# Fitting a nanobody to a bS18 acetyltransferase

A glutamate sits on a β-strand of the target, its negative charge set among leucine, valine and phenylalanine side chains. The protein is the [ribosomal protein bS18]-alanine N-acetyltransferase of *Paraferrimonas sedimenticola*, and the binder is a 115-residue nanobody. Every structure and binding effect here is computed rather than measured.

Target sequence: MADLDAITAIEQTAHLAPWGDSSLQACFDEHHDFVGLFEGAKLQGYFVSHYVLDEASLLNICVAPNAQGKGLGNQLMQQVIAAAKRRQCASLFLEVRASNLAANKLYLRHGFVELAIRKGYYPGVDGSPREDARVMQLLLA

Starting nanobody: EVQLVESGGGLVQTGDSLRLSCAASGSTDGILRMAWFRQAPGKQRELVARVYINGVIQYADFAKVRFTISRDTAKQTVYLQMSSLRPEDTAVYYCAVIFIRGAYWGQGTQVTVSS

A model of the two together, with the target as the first chain:
Amino acid sequence: MADLDAITAIEQTAHLAPWGDSSLQACFDEHHDFVGLFEGAKLQGYFVSHYVLDEASLLNICVAPNAQGKGLGNQLMQQVIAAAKRRQCASLFLEVRASNLAANKLYLRHGFVELAIRKGYYPGVDGSPREDARVMQLLLA
Amino acid sequence: EVQLVESGGGLVQTGDSLRLSCAASGSTDGILRMAWFRQAPGKQRELVARVYINGVIQYADFAKVRFTISRDTAKQTVYLQMSSLRPEDTAVYYCAVIFIRGAYWGQGTQVTVSS
């Protein structure tokens, strides 16, 4: 299991609007997967998924800034999908900022499709207006 | 937070129909799907039907012919029309409202189908 301090450092440096420690700590239970990707002892990235019966939701997926550009996002996404399949989930859901082009491309590459747009769902960054969320679904069964 | 109010359960005879309803109130703007589940004594909770925010519907095999799920998006209410009820449909029926980060469950409404 990944060290919380290392996860917090990646979260703080990899996201425009990072999770706080209490939100991260709330995900250490049997209804979540909290999985790290390591090179040796060094945490390179992680994901957090939540499970309700036969459905999974990807809550967070991060690659450390110094590890980006090495295909680790694809590796993490493959592990996300594999973990949901091991739990026999029928679907995997996520929400992503409409402007996050890299994440959108990653999800489309892995077969996610748009289910809905939530207008103004995300707060703006650095005084910018609120931003839409794309709600995406991957069918697993 | 979300509050769920379920209604429409009761005691009926084989072959009867019932309509269950579940109204969601509170912070409902993040709802991804609404669903009905049921749990018979000694059994695991099982899906009956669900409806996604884009209108897509999924039924359990046992429900496909006899049950109909629908949603009133203005009222944030989900309905389950149950027809041709059988004793094996006897269960507590639960409404669920599901967000990305989790789910809220109703208290359950008892449906009892006698011979």

Numbering runs sequentially along each chain, without an antibody scheme. The glutamate is target E55, initially met by binder R33, R50 and Y52. The nanobody's CDR1 loop also reaches target R118, CDR2 touches target L115 and A116, and CDR3 lies against the strands bearing target S57 and F93. Each design is made from the parent sequence, meaning the best so far, and compared with it.

## 1. Y52F

Under Y52F, predicted binding is far worse. Binder Y52 hydrogen-bonds to target E55 and rests against target F93, whereas the mutant cannot be placed reliably. Phenylalanine lacks only the hydroxyl, which suggests that the hydrogen bond matters and the ring alone is insufficient.

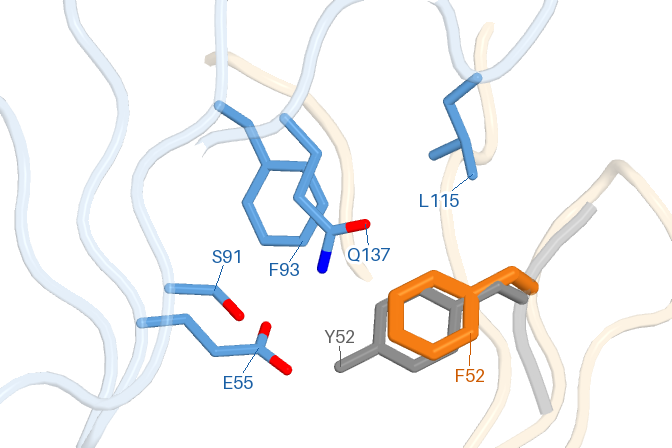
Y52F near target E55, S91 and F93, with the old side chain gray, the new one orange and target residues blue. In every panel, a dashed line is a polar contact in that particular model; the discussion ignores those that don't recur across predictions.

## 2. I31D/I53Y

With I31D/I53Y, the binder is predicted to fall far short of the parent sequence. Binder I31 had hydrogen-bonded through its backbone to target R118, and binder I53 had touched target A116. No dependable pose remains, and the effects of the new charge and the larger side chain cannot be separated.

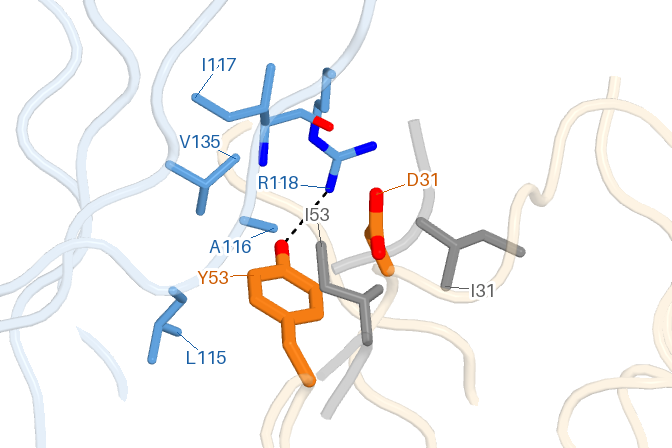
I31D/I53Y beside target L115, A116 and R118.

## 3. I100Y

I100Y is roughly binding-neutral in the prediction. Binder I100 contacts target S57, F93, L94 and E95, with a backbone hydrogen bond to S57. Tyrosine instead leans on target L59 and bonds through its backbone to target H50. Elsewhere, binder Y52 gains a hydrogen bond to target S91, while binder I31 loses its bond to target R118. Such trades may cancel out, and the mutation is not kept.

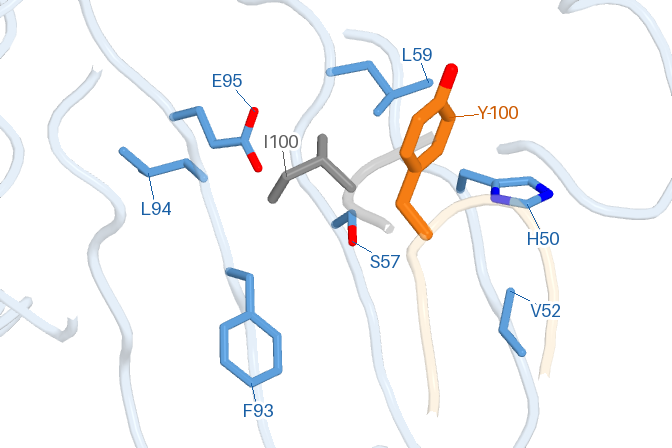
I100Y among target H50, S57, L59 and F93.

## 4. N54F/R101K

For N54F/R101K, computed binding is greatly weakened relative to the parent sequence. Binder N54 had contacted target L115, while binder R101 lay against target W19 and L59 and made a backbone hydrogen bond to target H50. The mutant has no convincing placement, and either change could be responsible.

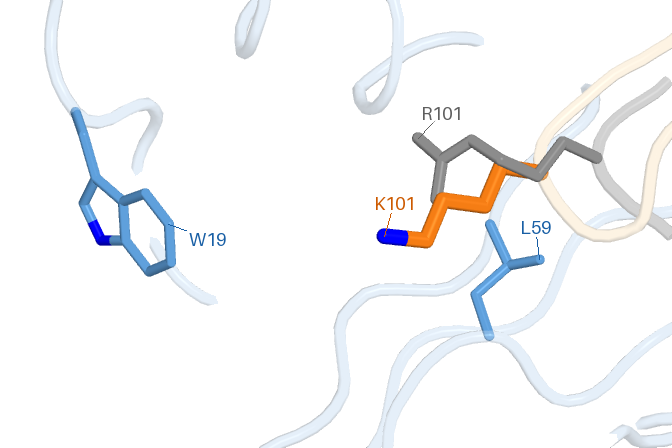
R101K beside target W19 and L59.

## 5. N54L

In silico, the N54L variant's affinity declines sharply. Leucine might seem a natural partner for target L115, which binder N54 touches, yet the complex loses its defined arrangement. Asparagine may support the shape of CDR2, though the contacts do not establish this.

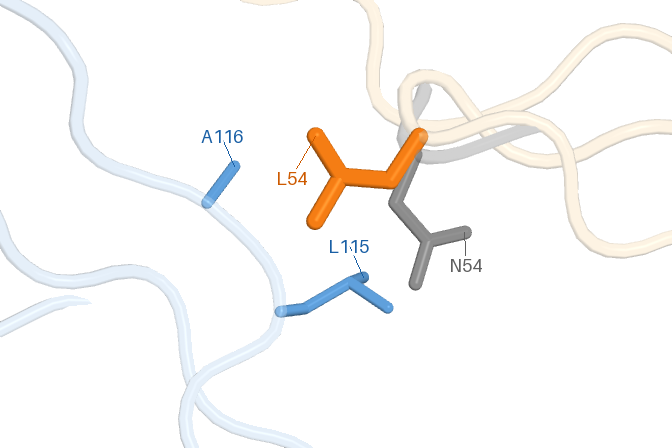
N54L laid onto the earlier design's pose, near target L115 and A116.

## 6. D29N/I53F

The D29N/I53F pair greatly reduces predicted affinity. Binder D29 has no steady partner in the parent sequence, binder I53 touches target A116, and the mutant's position is uncertain. Both designs with an aromatic ring at binder position 53 fare badly, hinting at crowding, but each carries a second mutation.

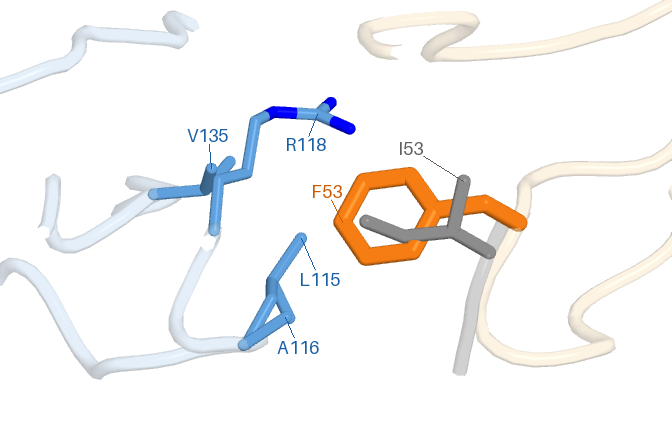
I53F near target L115, A116, R118 and V135.

## 7. N54A

Under N54A, modelled binding is far worse. The asparagine that met target L115 is cut back to a methyl group, and no reliable pose emerges. Since alanine and leucine both do poorly, excess bulk is an unlikely common cause. Asparagine's polarity or backbone preferences may be what counts.

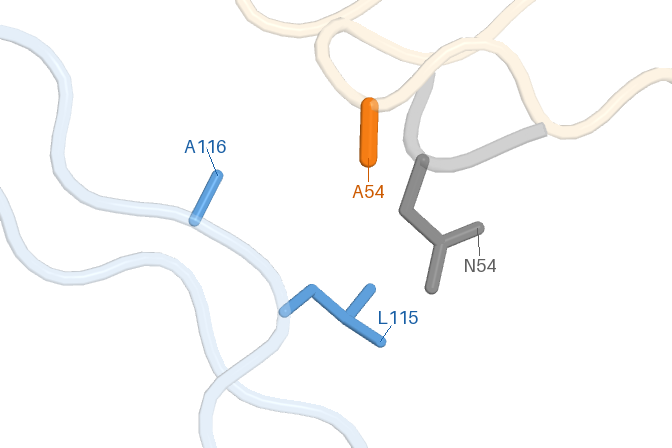
N54A beside target L115 and A116.

## 8. F99Y/A103Y

With F99Y/A103Y, the binder is predicted to underperform the parent sequence. Binder F99 had only grazed target S57, and binder A103 had sat against target V52. A tyrosine could be too large for the alanine's space, but with two mutations and no trustworthy pose, that remains a guess.

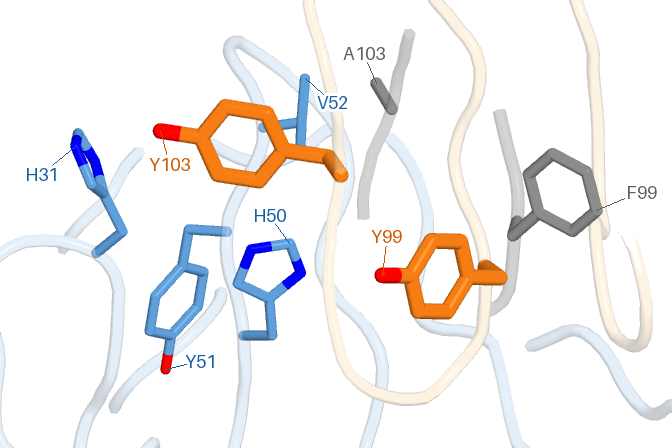
F99Y/A103Y near target H31, H50, Y51 and V52.

## 9. R33Q

R33Q is a predicted gain for binding. Binder R33 had formed a salt bridge with target E55 and pressed against both it and target F93. Glutamine offers E55 a neutral hydrogen bond instead. Binder D29 gains a salt bridge to target R118, replacing the backbone bonds from binder G30 and I31, and binder I53 moves from target A116 to L115.

Because binder R50 already pairs with the glutamate, a second arginine may be unnecessary, and a smaller donor may let CDR1 settle better. This design becomes the parent sequence.

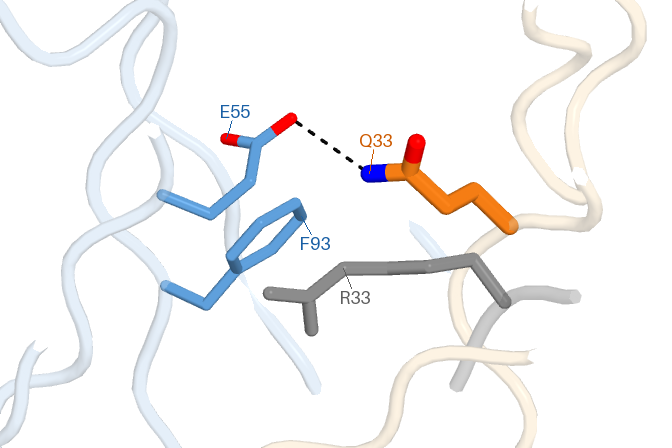
R33Q beside target E55 and F93.

## 10. I53V/G102A

For I53V/G102A, computed binding improves on the parent sequence. Binder V53 keeps the contact with target L115, and binder A102 brushes target V52, much as glycine did. Binder Y52 now also rests on target E55 and binder I98 on target L53, although binder R101 loses its backbone bond to target H50. A trimmer side chain or a stiffer CDR3 could explain the gain, but neither mutation is tested alone. Both are carried forward.

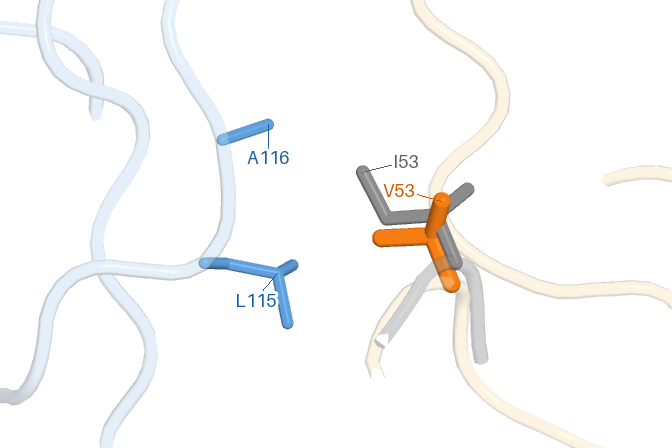
I53V beside target L115 and A116.

## 11. I100M

In silico, the I100M variant's affinity rises above that of the parent sequence. Methionine touches target S57, F93, L94 and E95 and keeps the backbone hydrogen bond to S57, just as isoleucine did. The contacts therefore do not explain the gain, though a flexible, unbranched chain may fit the same space more comfortably. I100M joins the parent sequence.

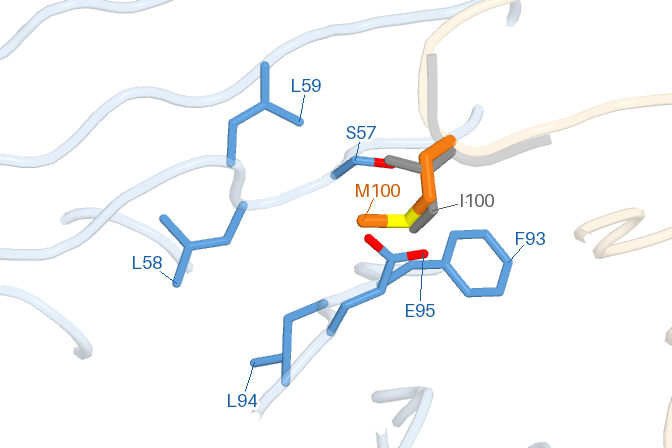
I100M among target S57, F93, L94 and E95.

## 12. D29N/Q33N

The D29N/Q33N pair sharply reduces predicted affinity. Neutralizing binder D29 removes its salt bridge to target R118, and binder N33, one methylene shorter than glutamine, only skims target E55 and F93. Binder Y52 also loses its hold on E55. Weaker pairing with both charged target residues probably contributes, in unknown proportions.

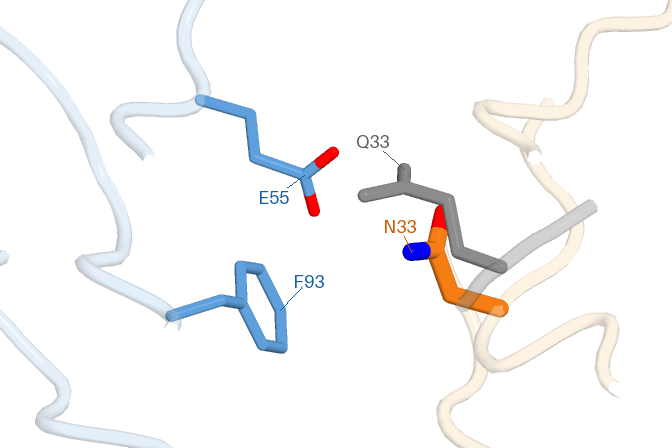
Q33N beside target E55 and F93.

## 13. L32A/Y52L

Under L32A/Y52L, binding is expected to be far worse. Binder L32 and Y52 had both covered target F93, with the tyrosine by now hydrogen-bonding to target E55 and S91. Neither replacement holds a steady contact. The pose shifts, binder Q33 and R50 lose their bonds to target E55, and binder M100 loses its bond to target S57. One or both of the original side chains may therefore help position the whole nanobody.

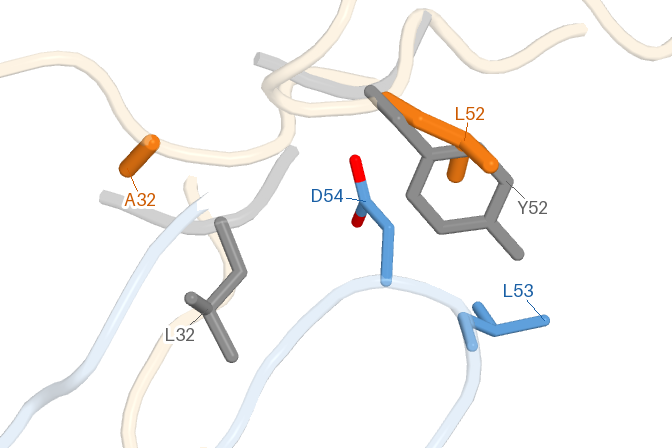
L32A/Y52L near target L53 and D54, with the old binder laid onto the new pose.

## 14. R101P

With R101P, the binder is predicted to perform far below the parent sequence. Proline keeps arginine's contact with target L59 and adds target H50. However, neighbouring binder M100 loses its backbone bond to target S57, and binder D29 loses its salt bridge to target R118. Proline's ring restricts the backbone and may distort CDR3 at a cost the added packing cannot repay.

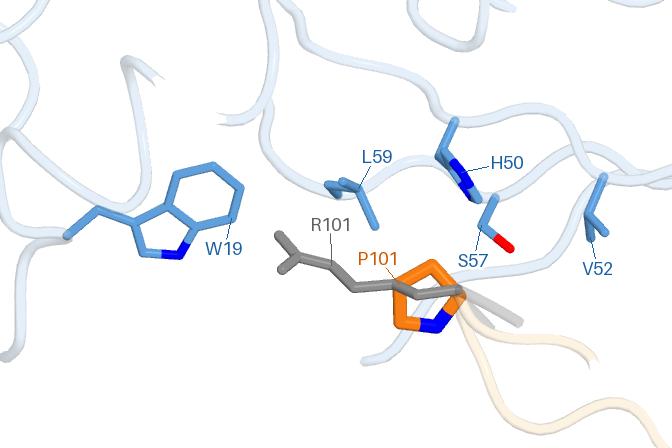
R101P near target H50, S57 and L59.

## 15. R101M

R101M is about neutral for predicted binding. Methionine retains the contact with target L59 and adds target H50, as proline did, but without the losses elsewhere. This suggests that arginine's charge is dispensable and that proline's problem lies in the backbone. The parent sequence stays unchanged.

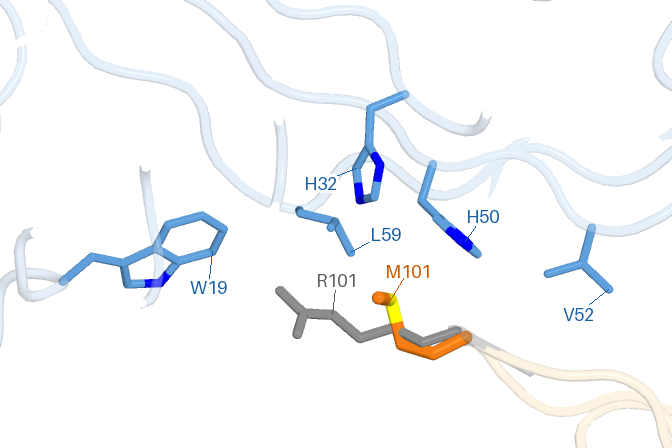
R101M near target W19, H50 and L59.

## 16. R50Y

For R50Y, computed binding is much weaker than in the parent sequence. Binder R50 forms salt bridges with target D54 and E55, and the tyrosine variant finds no well-defined position. An uncharged ring cannot balance these adjacent acids, which probably accounts for the loss.

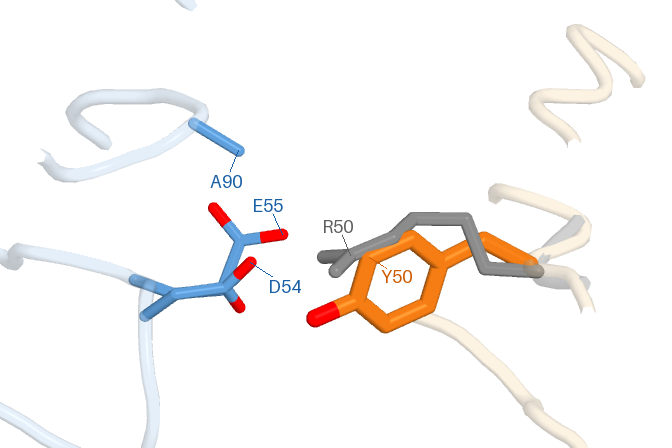
R50Y laid onto the earlier design's pose, near target D54, E55 and A90.

## 17. Y52S

In silico, the Y52S variant's affinity drops steeply. Binder Y52 had bonded to target E55 and S91 while lying against target F93, and with serine no reliable complex emerges. Serine keeps a hydroxyl but lacks the ring and its reach. Together with Y52F, this suggests that the position needs both features.

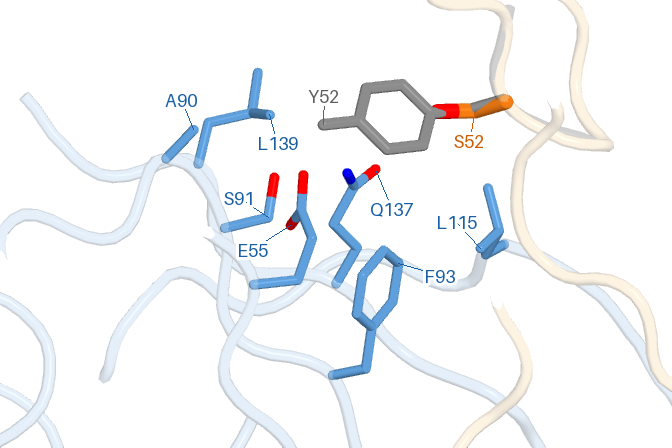
Y52S among target E55, S91 and F93.

## 18. R101Y

The R101Y mutation leaves predicted affinity about the same. Tyrosine rests against target L59, as arginine and methionine do. The position seems to accept varied large side chains, provided the backbone is not constrained as with proline. The mutation is not carried forward.

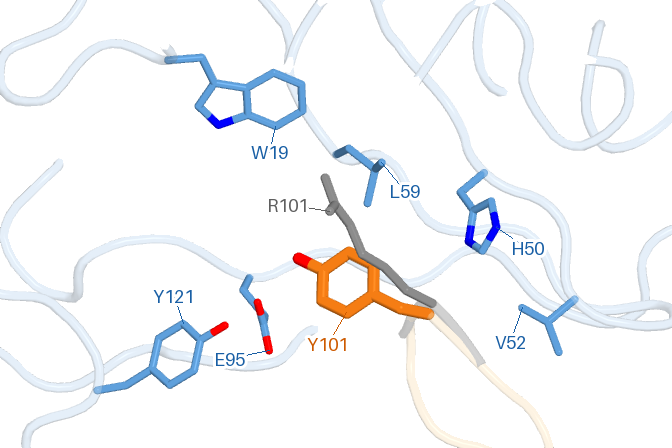
R101Y near target W19, H50 and L59.

## What this target wants

The best overall is design 11, which carries R33Q/I53V/I100M/G102A. It is predicted to bind far better than the starting nanobody, with moderate confidence in the modelled interface.

Final nanobody: EVQLVESGGGLVQTGDSLRLSCAASGSTDGILQMAWFRQAPGKQRELVARVYVNGVIQYADFAKVRFTISRDTAKQTVYLQMSSLRPEDTAVYYCAVIFMRAAYWGQGTQVTVSS

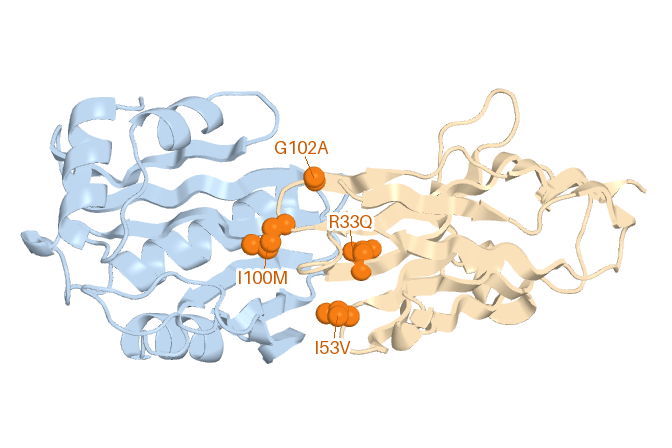
The final complex, with the target pale blue, the binder pale orange and side chains that differ from the start as orange spheres.

The predictions favor three complementary binder side chains around target E55. Arginine at 50 pairs with both E55 and target D54, glutamine at 33 supplies a neutral hydrogen bond, and tyrosine at 52 bonds to E55 and target S91 while covering target F93. Binder D29 adds a salt bridge to target R118, although its contribution is never isolated.

Around this polar centre, they favor mostly hydrophobic packing. Binder L32 meets target F93, binder V53 meets target L115, and binder F37, I98, A103 and W105 gather around target L53. Methionine is preferred at binder position 100, with its backbone bonded to target S57. Binder position 54 is best left as asparagine, while 101 accepts arginine, methionine or tyrosine against target L59.

In the binder, the predictions argue against removing the ring or hydroxyl of Y52, giving up the charge of R50, making position 54 nonpolar, or placing proline at 101. Aromatic residues at 53 or 103 and shortened side chains at 32 or 33 also look unfavorable, but that evidence comes only from paired mutations.